# A nanobody against a hydrogenase expression/formation protein

An aspartate flanked by an arginine and a tryptophan marks this binding site, in a loop beside several helical stretches. The target is a hydrogenase expression/formation protein from Pseudomonadota, possibly one domain of it. Each effect reported here rests on a model's rating of a predicted interface, so structures and outcomes alike are computed, not measured.

Target: MNADTPSPSLRRLLQMPGIAALGQDDVEGFTAHGLTALFFTGNPTRYPEIDDLAVVLPELLKEFPDKFRVGVIDPDVERKLAVRFKVSVRPTLLFLRDGAVVLSLPRMRDWAVYIEEINKILSPERAA

Starting nanobody: QVQLVESGGGLVQAGGSLRLSCAASGRTSDIAMYGWFRQAPGKEREFVAVVFLASGRTDYAHSVKGRFTISRDNAKNTVYLQMNSLKPEDTAVYYCAVISIDESGHEEDYWGQGTQVTVSS

Predicted starting complex, target first:
């Protein structure tokens, strides 16, 4: 299996401005401040829903402009980071606020679920 | 380049059914997803249904879930929207859309011309 070759959908995502490609040493600094989302990709040949989320994620960013930053986990270190963050399912979109996990969305979800869950973590009542 | 042609719209009484088709032609091998959207007079265009080609997963707007079904025929490069239990509020122009992503990661979005669906009471 050629796990080192990104799918077309992942290749598109990684070429977009504002999307960070993260190695293991990048993640702590990336997630330390503000709201960030980590995209755990795994092997899209085995888990084709990874490509579904890769197609959808830019649309989510458009829906929440300037509300969070996105990092895609480098495939070379993805398994190690998944153990660290206790991510057992791919794809997973993991949100952290100031370095602490605040939302985990394993598997591909319906659009409405992403909208509802992200709105919940953006609510001022939760921040107080 | 992808061309999309919708068909199957028309006038139908409430409670009836219609099946919309969207035939894709051109460079169809790069299509990553098909979607159906609709726009009623004086309203913004809204999402109706999507199918993702990588997984086969579908998703629906809450207003149509259980009544509408998106499906595809890969051999014909055609996607369908089966619309059952139609209501007057389903009256709109229905648009087919695709996201195409080539091997280099270059994306293009394509839209059809739209097909009118009118549901009378």
């Amino acid at each position: 299996m050629n796990a080192d070759t990104p799918s077309p959908s992942l290749r598109r995502l990684l070429q977009m401005p504002g999307i960070a490609a993260l190695g293991q040493d990048d993640v702590e600094g990336f997630t330390a401040h503000g709201l960030t989302a980590l995209f755990f990709t795994g092997n899209p040949t085995r888990y084709p829903e990874i490509d579904d989320l890769a197609v959808v994620l830019p649309e989510l960013l458009k829906e929440f402009p300037d509300k969070f930053r996105v990092g895609v986990i480098d495939p070379d270190v993805e398994r190690k980071l998944a153990v660290r963050f206790k991510v057992s399912v791919r794809p997973t979109l993991l949100f952290l606020r100031d370095g602490a996990v605040v939302l985990s969305l394993p598997r591909m979800r319906d659009w409405a679920v992403y909208i509802e869950e992200i709105n919940k973590i953006l609510s001022p009542e939760r921040a107080a | 380049q992808v061309q999309l042609v919708e068909s199957g719209g028309g006038l139908v009484q409430a409670g009836g059914s219609l099946r919309l088709s969207c035939a894709a032609s051109g460079r169809t091998s790069d299509i990553a997803m098909y979607g159906w959207f609709r726009q009623a007079p004086g309203k913004e265009r809204e999402f109706v249904a999507v199918v993702f080609l990588a997984s086969g997963r579908t998703d629906y707007a809450h207003s149509v879930k259980g009544r509408f079904t998106i499906s595809r025929d890969n051999a014909k490069n055609t996607v369908y929207l089966q619309m059952n239990s139609l209501k007057p509020e389903d009256t709109a122009v229905y648009y087919c859309a695709v996201i195409s992503i080539d091997e280099s990661g270059h994306e293009e979005d394509y839209w059809g011309q739209g097909t009118q669906v009118t549901v009378s009471s």

Numbering is sequential along each chain, not by an antibody scheme. Target residues are identified as such; all others are the nanobody's.

Initially, the nanobody's CDR2 loop lies against target P48, E49, D52, V56 and the M108–W111 stretch, while framework K65 pairs with that aspartate, target D110. CDR3 meets the helix carrying target P8, S9 and R12. Each variant is built on and compared with the working design, the best so far.

## The two sides of the site

Problem 1. What follows from D59Q in CDR2 with I101S and G105E in CDR3?

Solution. The variant ranks far lower and is dropped; the model cannot place it reliably. D59 hydrogen-bonds to the backbone of target W111, and I101 rests against target P8, S9 and R12. Glutamine lengthens the first, serine shrinks the second, and glutamate adds bulk at G105. Any of these could be responsible.

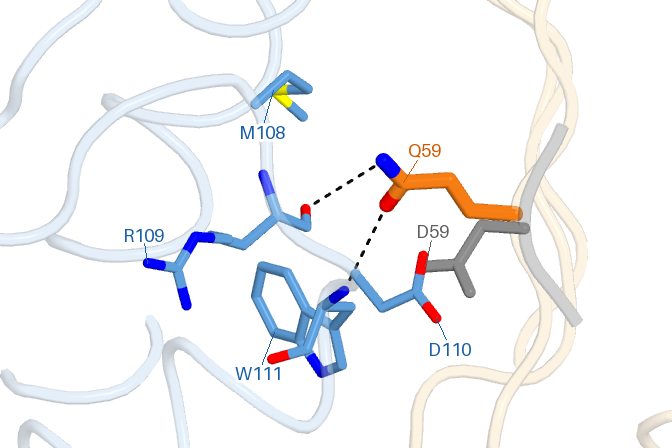
D59Q beside target D110 and W111, with the old side chain gray, the new one orange and target residues blue. Here and below, any dashes link polar atoms that lie close in one sampled model; the text goes by what most predictions agree on, which may be fewer bonds.

Problem 2. How does L53R in CDR2 fare with E108D and D109K in CDR3?

Solution. Predicted affinity increases, and this becomes the working design. D109 had no lasting contact, whereas K109 forms a salt bridge with target E59, though it also nears the positive target K62. Positions 53 and 108 stay clear of the target. The new charge pair is the likeliest explanation, but it is not tested alone.

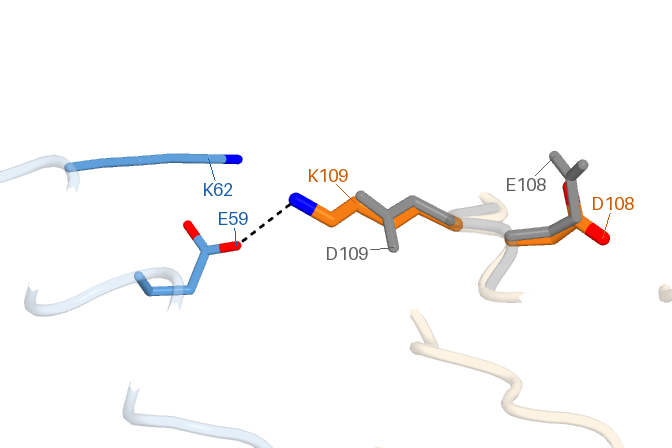
D109K and E108D with target E59 and K62.

## Around the target's M108–W111 stretch

Problem 3. What do A32E in CDR1 and R57Y in CDR2 do?

Solution. The rank is about the same, so neither is kept. Position 32 only grazes target S9 and V55, before and after. Y57 lies against target M108 and R109 as arginine did, but trades a salt bridge with target D110 for hydrogen bonds to its side chain and backbone. F52 also reaches target V55. Gains and losses may balance.

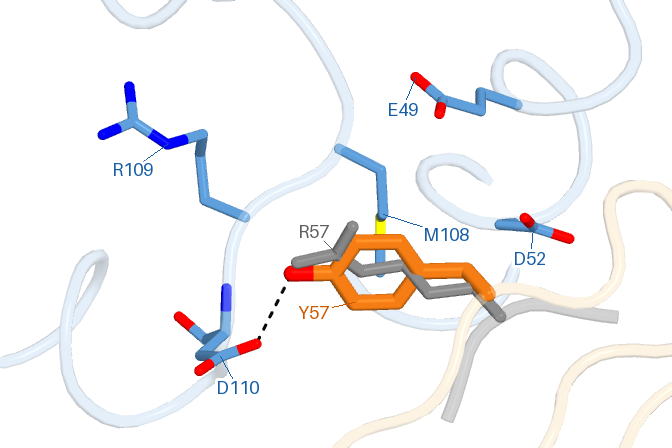
R57Y with target M108, R109 and D110.

Problem 4. How does D59N in CDR2 combine with S104Y in CDR3?

Solution. Predicted affinity decreases sharply, and no trustworthy pose emerges. D59 sits near the like-charged target D110, so neutralizing it looks attractive. Yet asparagine may accept the hydrogen bond from target W111 less well. Alternatively, tyrosine may disturb the backbone hydrogen bond between S104 and target Q15.

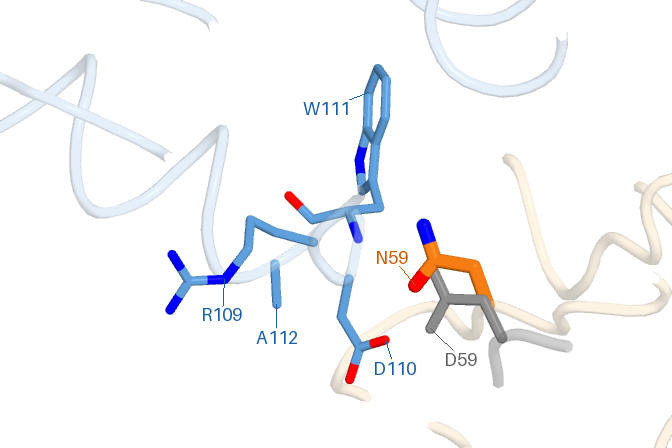
D59N near target D110 and W111.

Problem 5. What comes of S55N and R57K, both in CDR2?

Solution. The pair ranks far lower, with its placement uncertain. S55 nestles against target P48 and E49 and hydrogen-bonds to target D52, where asparagine may be too large. Lysine retains the charge of R57 but lacks the flat, branched tip that may help it engage target M108 through D110.

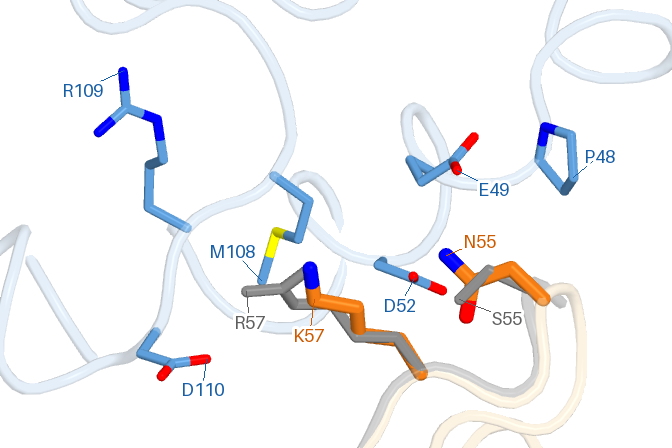
S55N and R57K overlaid on the earlier pose, with target P48, D52 and D110.

Problem 6. What happens when R57Y accompanies E103R in CDR3?

Solution. This variant ranks higher and becomes the working design. Y57 again hydrogen-bonds to target D110, F52 reaches target V55, and S55 adds a backbone hydrogen bond with target D52. Position 103 keeps its backbone hydrogen bond with target R11. Since R57Y with A32E changed little, either E103R helps, for reasons the contacts leave unclear, or A32E masked a benefit of tyrosine.

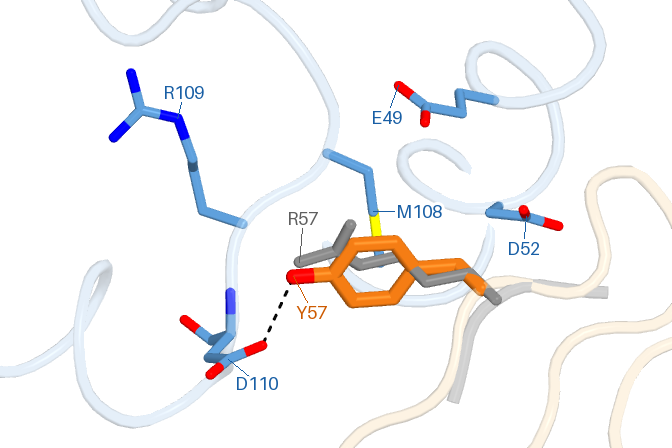
R57Y among target E49, M108, R109 and D110.

## CDR2 and the tip of CDR3

Problem 7. What is the effect of S55E in CDR2 and I101R in CDR3?

Solution. Predicted affinity decreases steeply, and the model finds no dependable arrangement. Glutamate would bring negative charge to serine's spot beside target E49 and D52. Arginine would bring positive charge to isoleucine's spot against target R12. Repulsion or crowding is plausible at both.

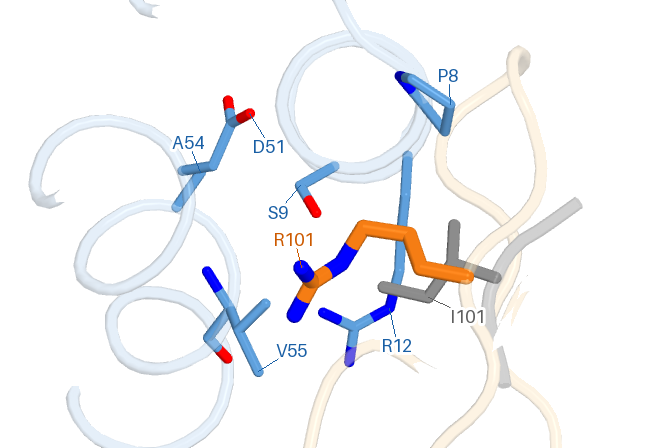
I101R overlaid on the earlier pose, near target P8, S9 and R12.

Problem 8. Where does D59Y in CDR2 rank when joined by I101L and R103V in CDR3?

Solution. Far lower, without a reliable pose. Tyrosine replaces the short carboxylate that bonds to target W111 with a bulky ring. Leucine stays hydrophobic but branches differently against target P8, S9 and R12. R103 bonds to target R11 through backbone, which valine could in principle preserve.

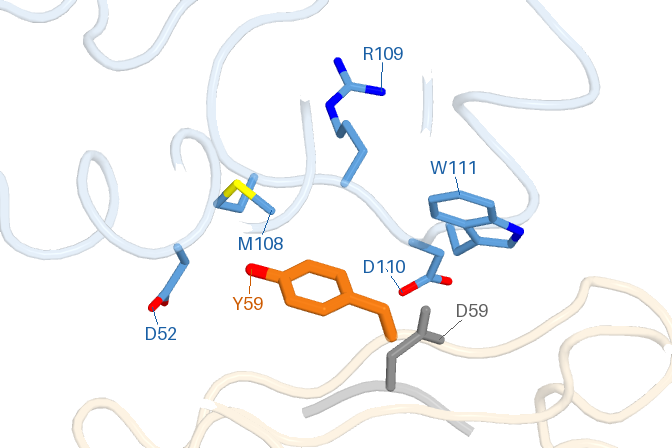
D59Y with target R109, D110 and W111.

Problem 9. What results from T58S in CDR2 and S104D in CDR3?

Solution. Predicted affinity decreases greatly, and the binding position becomes uncertain. T58 only brushes target D110, and S104 uses a backbone hydrogen bond with target Q15. These contacts do not explain so large a loss; altered loop shape is one possibility.

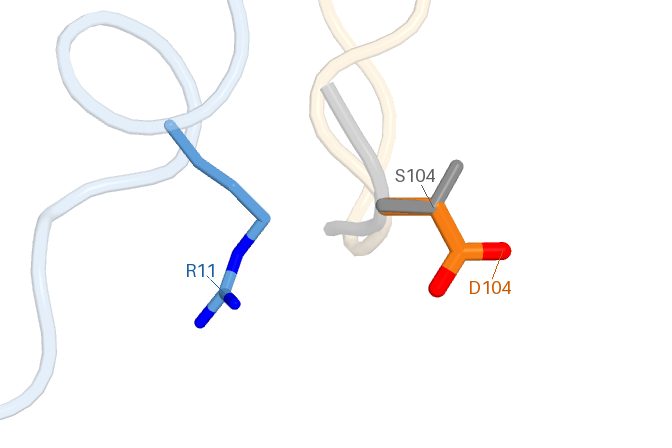
S104D beside target R11.

Problem 10. How do the CDR2 substitutions F52H and A54F perform?

Solution. They rank far lower, leaving no credible model of the complex. F52 covers target D52, V55, V56 and M108, a largely nonpolar patch that may suit polar histidine poorly. A54 touches target P48, where a phenyl ring may not fit.

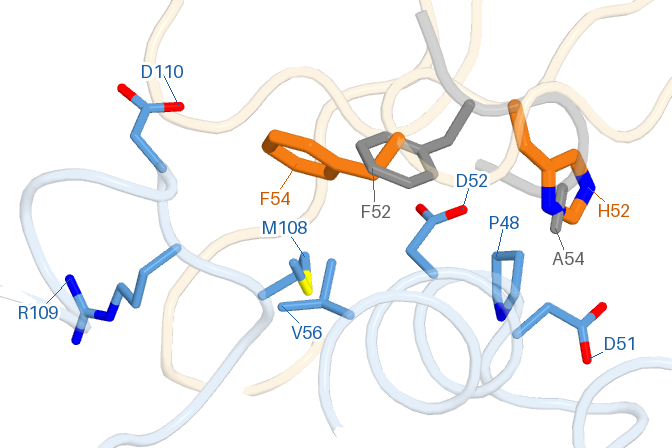
F52H and A54F with target P48, D52, V56 and M108.

Problem 11. What do Y34M in CDR1, Y57R in CDR2 and S104N in CDR3 change?

Solution. The variant ranks lower and is set aside. R57 forms salt bridges with target E49 and D110, but F52 loses target V55 and S55 loses its backbone hydrogen bond with target D52. Position 34 stays off the target, and N104 retains the bond with target Q15. Tyrosine may seat CDR2 better, although the other substitutions could contribute.

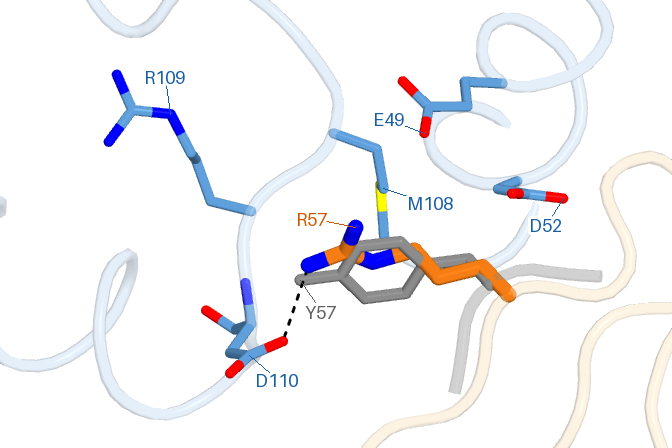
Y57R with target E49, M108, R109 and D110.

Problem 12. What follows from R103P and G105A, both in CDR3?

Solution. Predicted affinity increases, making this the working design. Neither new residue holds a contact. The backbone bonds with target R11 and Q15 disappear, as do the packing of M33 on target V55 and of E107 on target R12. Instead, I99 settles against target V55 and E59, and D108 forms a salt bridge with target R12. Proline and alanine restrict backbone motion, so they may favor a better-fitting loop shape.

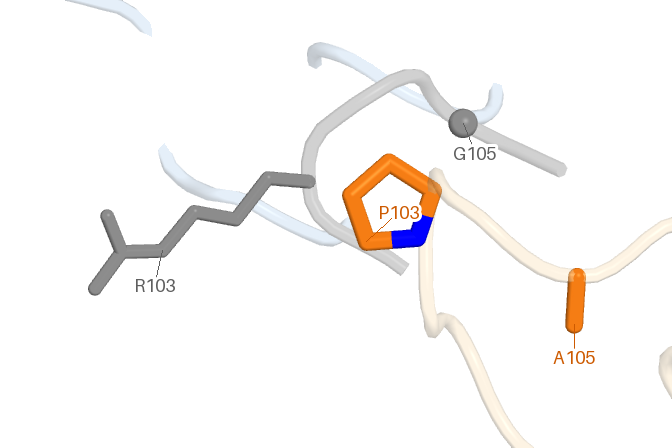
R103P and G105A, with the old binder overlaid on the new pose and no target residue close enough to draw.

## The central helix and its flanks

Problem 13. How does CDR2 respond to F52K and S55H?

Solution. The variant ranks far lower and cannot be positioned with confidence. Lysine might seem a partner for target D52, but it gives up the ring covering target V55, V56 and M108. Histidine may crowd the spot where S55 meets target P48 and E49.

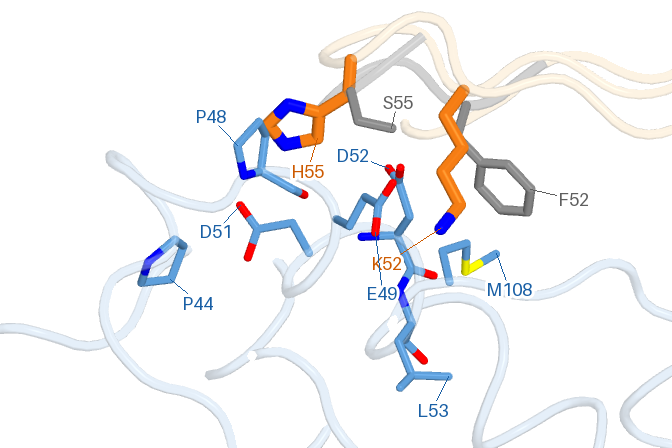
F52K and S55H overlaid on the earlier pose, with target P48, E49, D52 and M108.

Problem 14. What do D59Y and I101L do with P103 left in place?

Solution. Predicted affinity decreases drastically, with no settled pose. The pair thus fares poorly even without R103V. Whether the cause is losing aspartate's bond to target W111, reshaping the contact with target P8, S9 and R12, or both remains open.

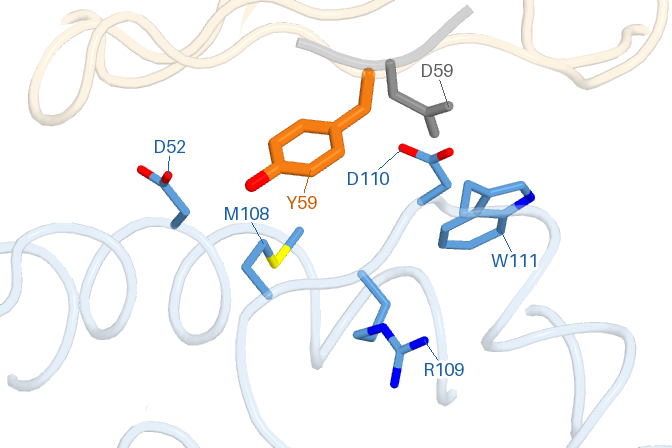
D59Y beside target M108, D110 and W111.

Problem 15. What is the outcome of S55V in CDR2 with I101W in CDR3?

Solution. It ranks far lower, and its pose is unreliable. Valine lacks the hydroxyl that serine offers target D52. Tryptophan is much larger than isoleucine and may not fit against target P8, S9 and R12.

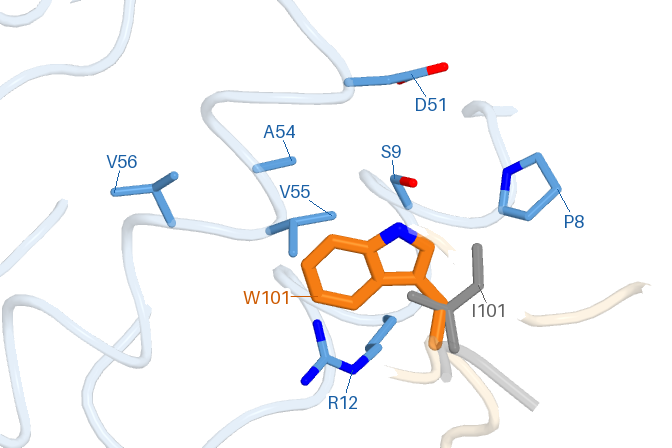
I101W overlaid on the earlier pose, with target P8, S9, R12 and V55.

Problem 16. How do S55R and D59M in CDR2 fare alongside I101D in CDR3?

Solution. Predicted affinity decreases heavily, and no convincing complex forms in the model. On charge alone, R55 suits target E49 and D52, and D101 suits target R12. Both, however, replace close-fitting side chains, while methionine removes the carboxylate facing target W111. Matching charges apparently cannot make up for these changes.

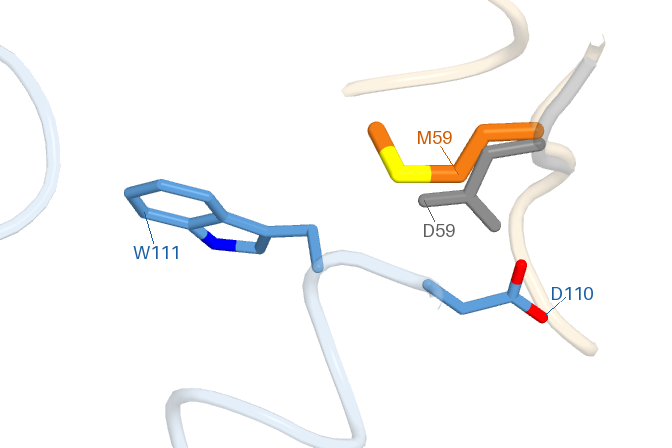
D59M overlaid on the earlier pose, near target D110 and W111.

Problem 17. What comes of S55A in CDR2 with I99W and I101V in CDR3?

Solution. The combination ranks far lower, with no assured placement. Alanine removes the hydroxyl facing target D52, and valine trims the contact with target P8, S9 and R12. Tryptophan may overfill the space I99 occupies against target V55 and E59, so the two subtler substitutions cannot be judged separately.

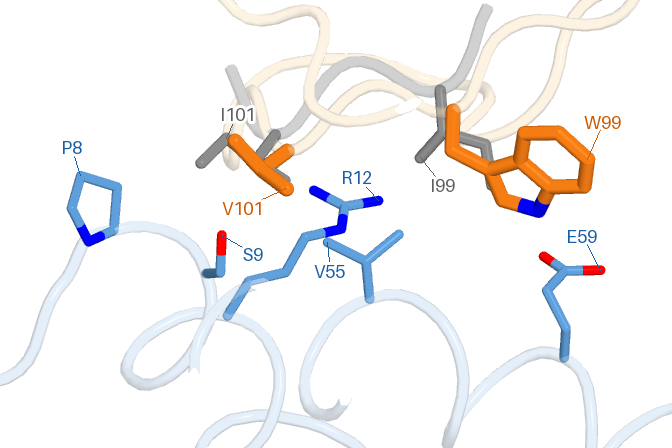
I99W and I101V with target P8, S9, R12, V55 and E59.

Problem 18. What is the effect of A54I and D59K in CDR2?

Solution. Predicted affinity decreases sharply, and the pose is again doubtful. Lysine could attract target D110, but its side chain cannot accept a hydrogen bond from the backbone of target W111. Isoleucine may also crowd target P48, which A54 already touches.

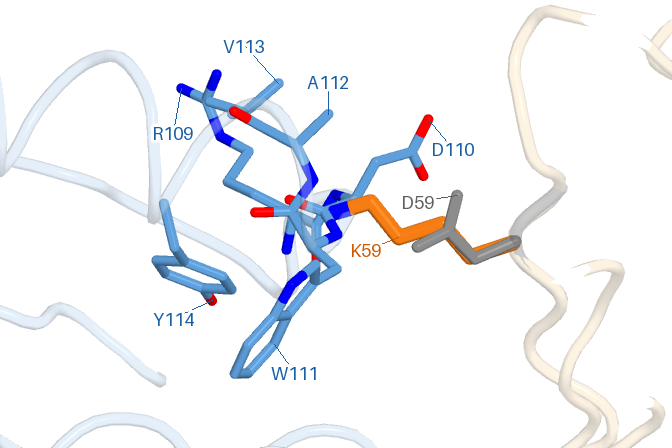
D59K overlaid on the earlier pose, with target R109, D110 and W111.

## What the target asks of a binder

The best design is variant 12, which carries L53R, R57Y, E103P, G105A, E108D and D109K. It ranks far higher than the start, and its interface is predicted with confidence.

Final nanobody: QVQLVESGGGLVQAGGSLRLSCAASGRTSDIAMYGWFRQAPGKEREFVAVVFRASGYTDYAHSVKGRFTISRDNAKNTVYLQMNSLKPEDTAVYYCAVISIDPSAHEDKYWGQGTQVTVSS

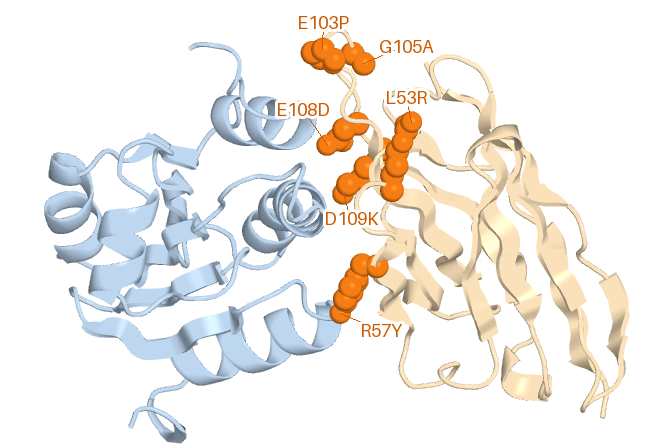
The final complex, with the target pale blue, the nanobody pale orange and side chains that differ from the start as orange spheres.

In CDR2, the predictions favor a nonpolar ring at 52 over target V55, V56 and M108, a small residue at 54 against target P48, and serine at 55 for target D52. Around target D110, they favor Y57, framework K65 and aspartate at 59, whose bond to target W111 may outweigh the nearby like charge.

In CDR3, they favor isoleucine at 99 against target V55 and E59, and at 101 against target P8, S9 and R12. D108 and K109 supply opposite charges to target R12 and E59, while P103 and A105 may help through loop shape.

Every variant altering 52, 54, 55, 59 or 101 ranks far lower, though always with several substitutions at once, so no single position is proven essential. The predictions argue against adding bulk at these positions, or trading their existing fit for an appealing charge pair.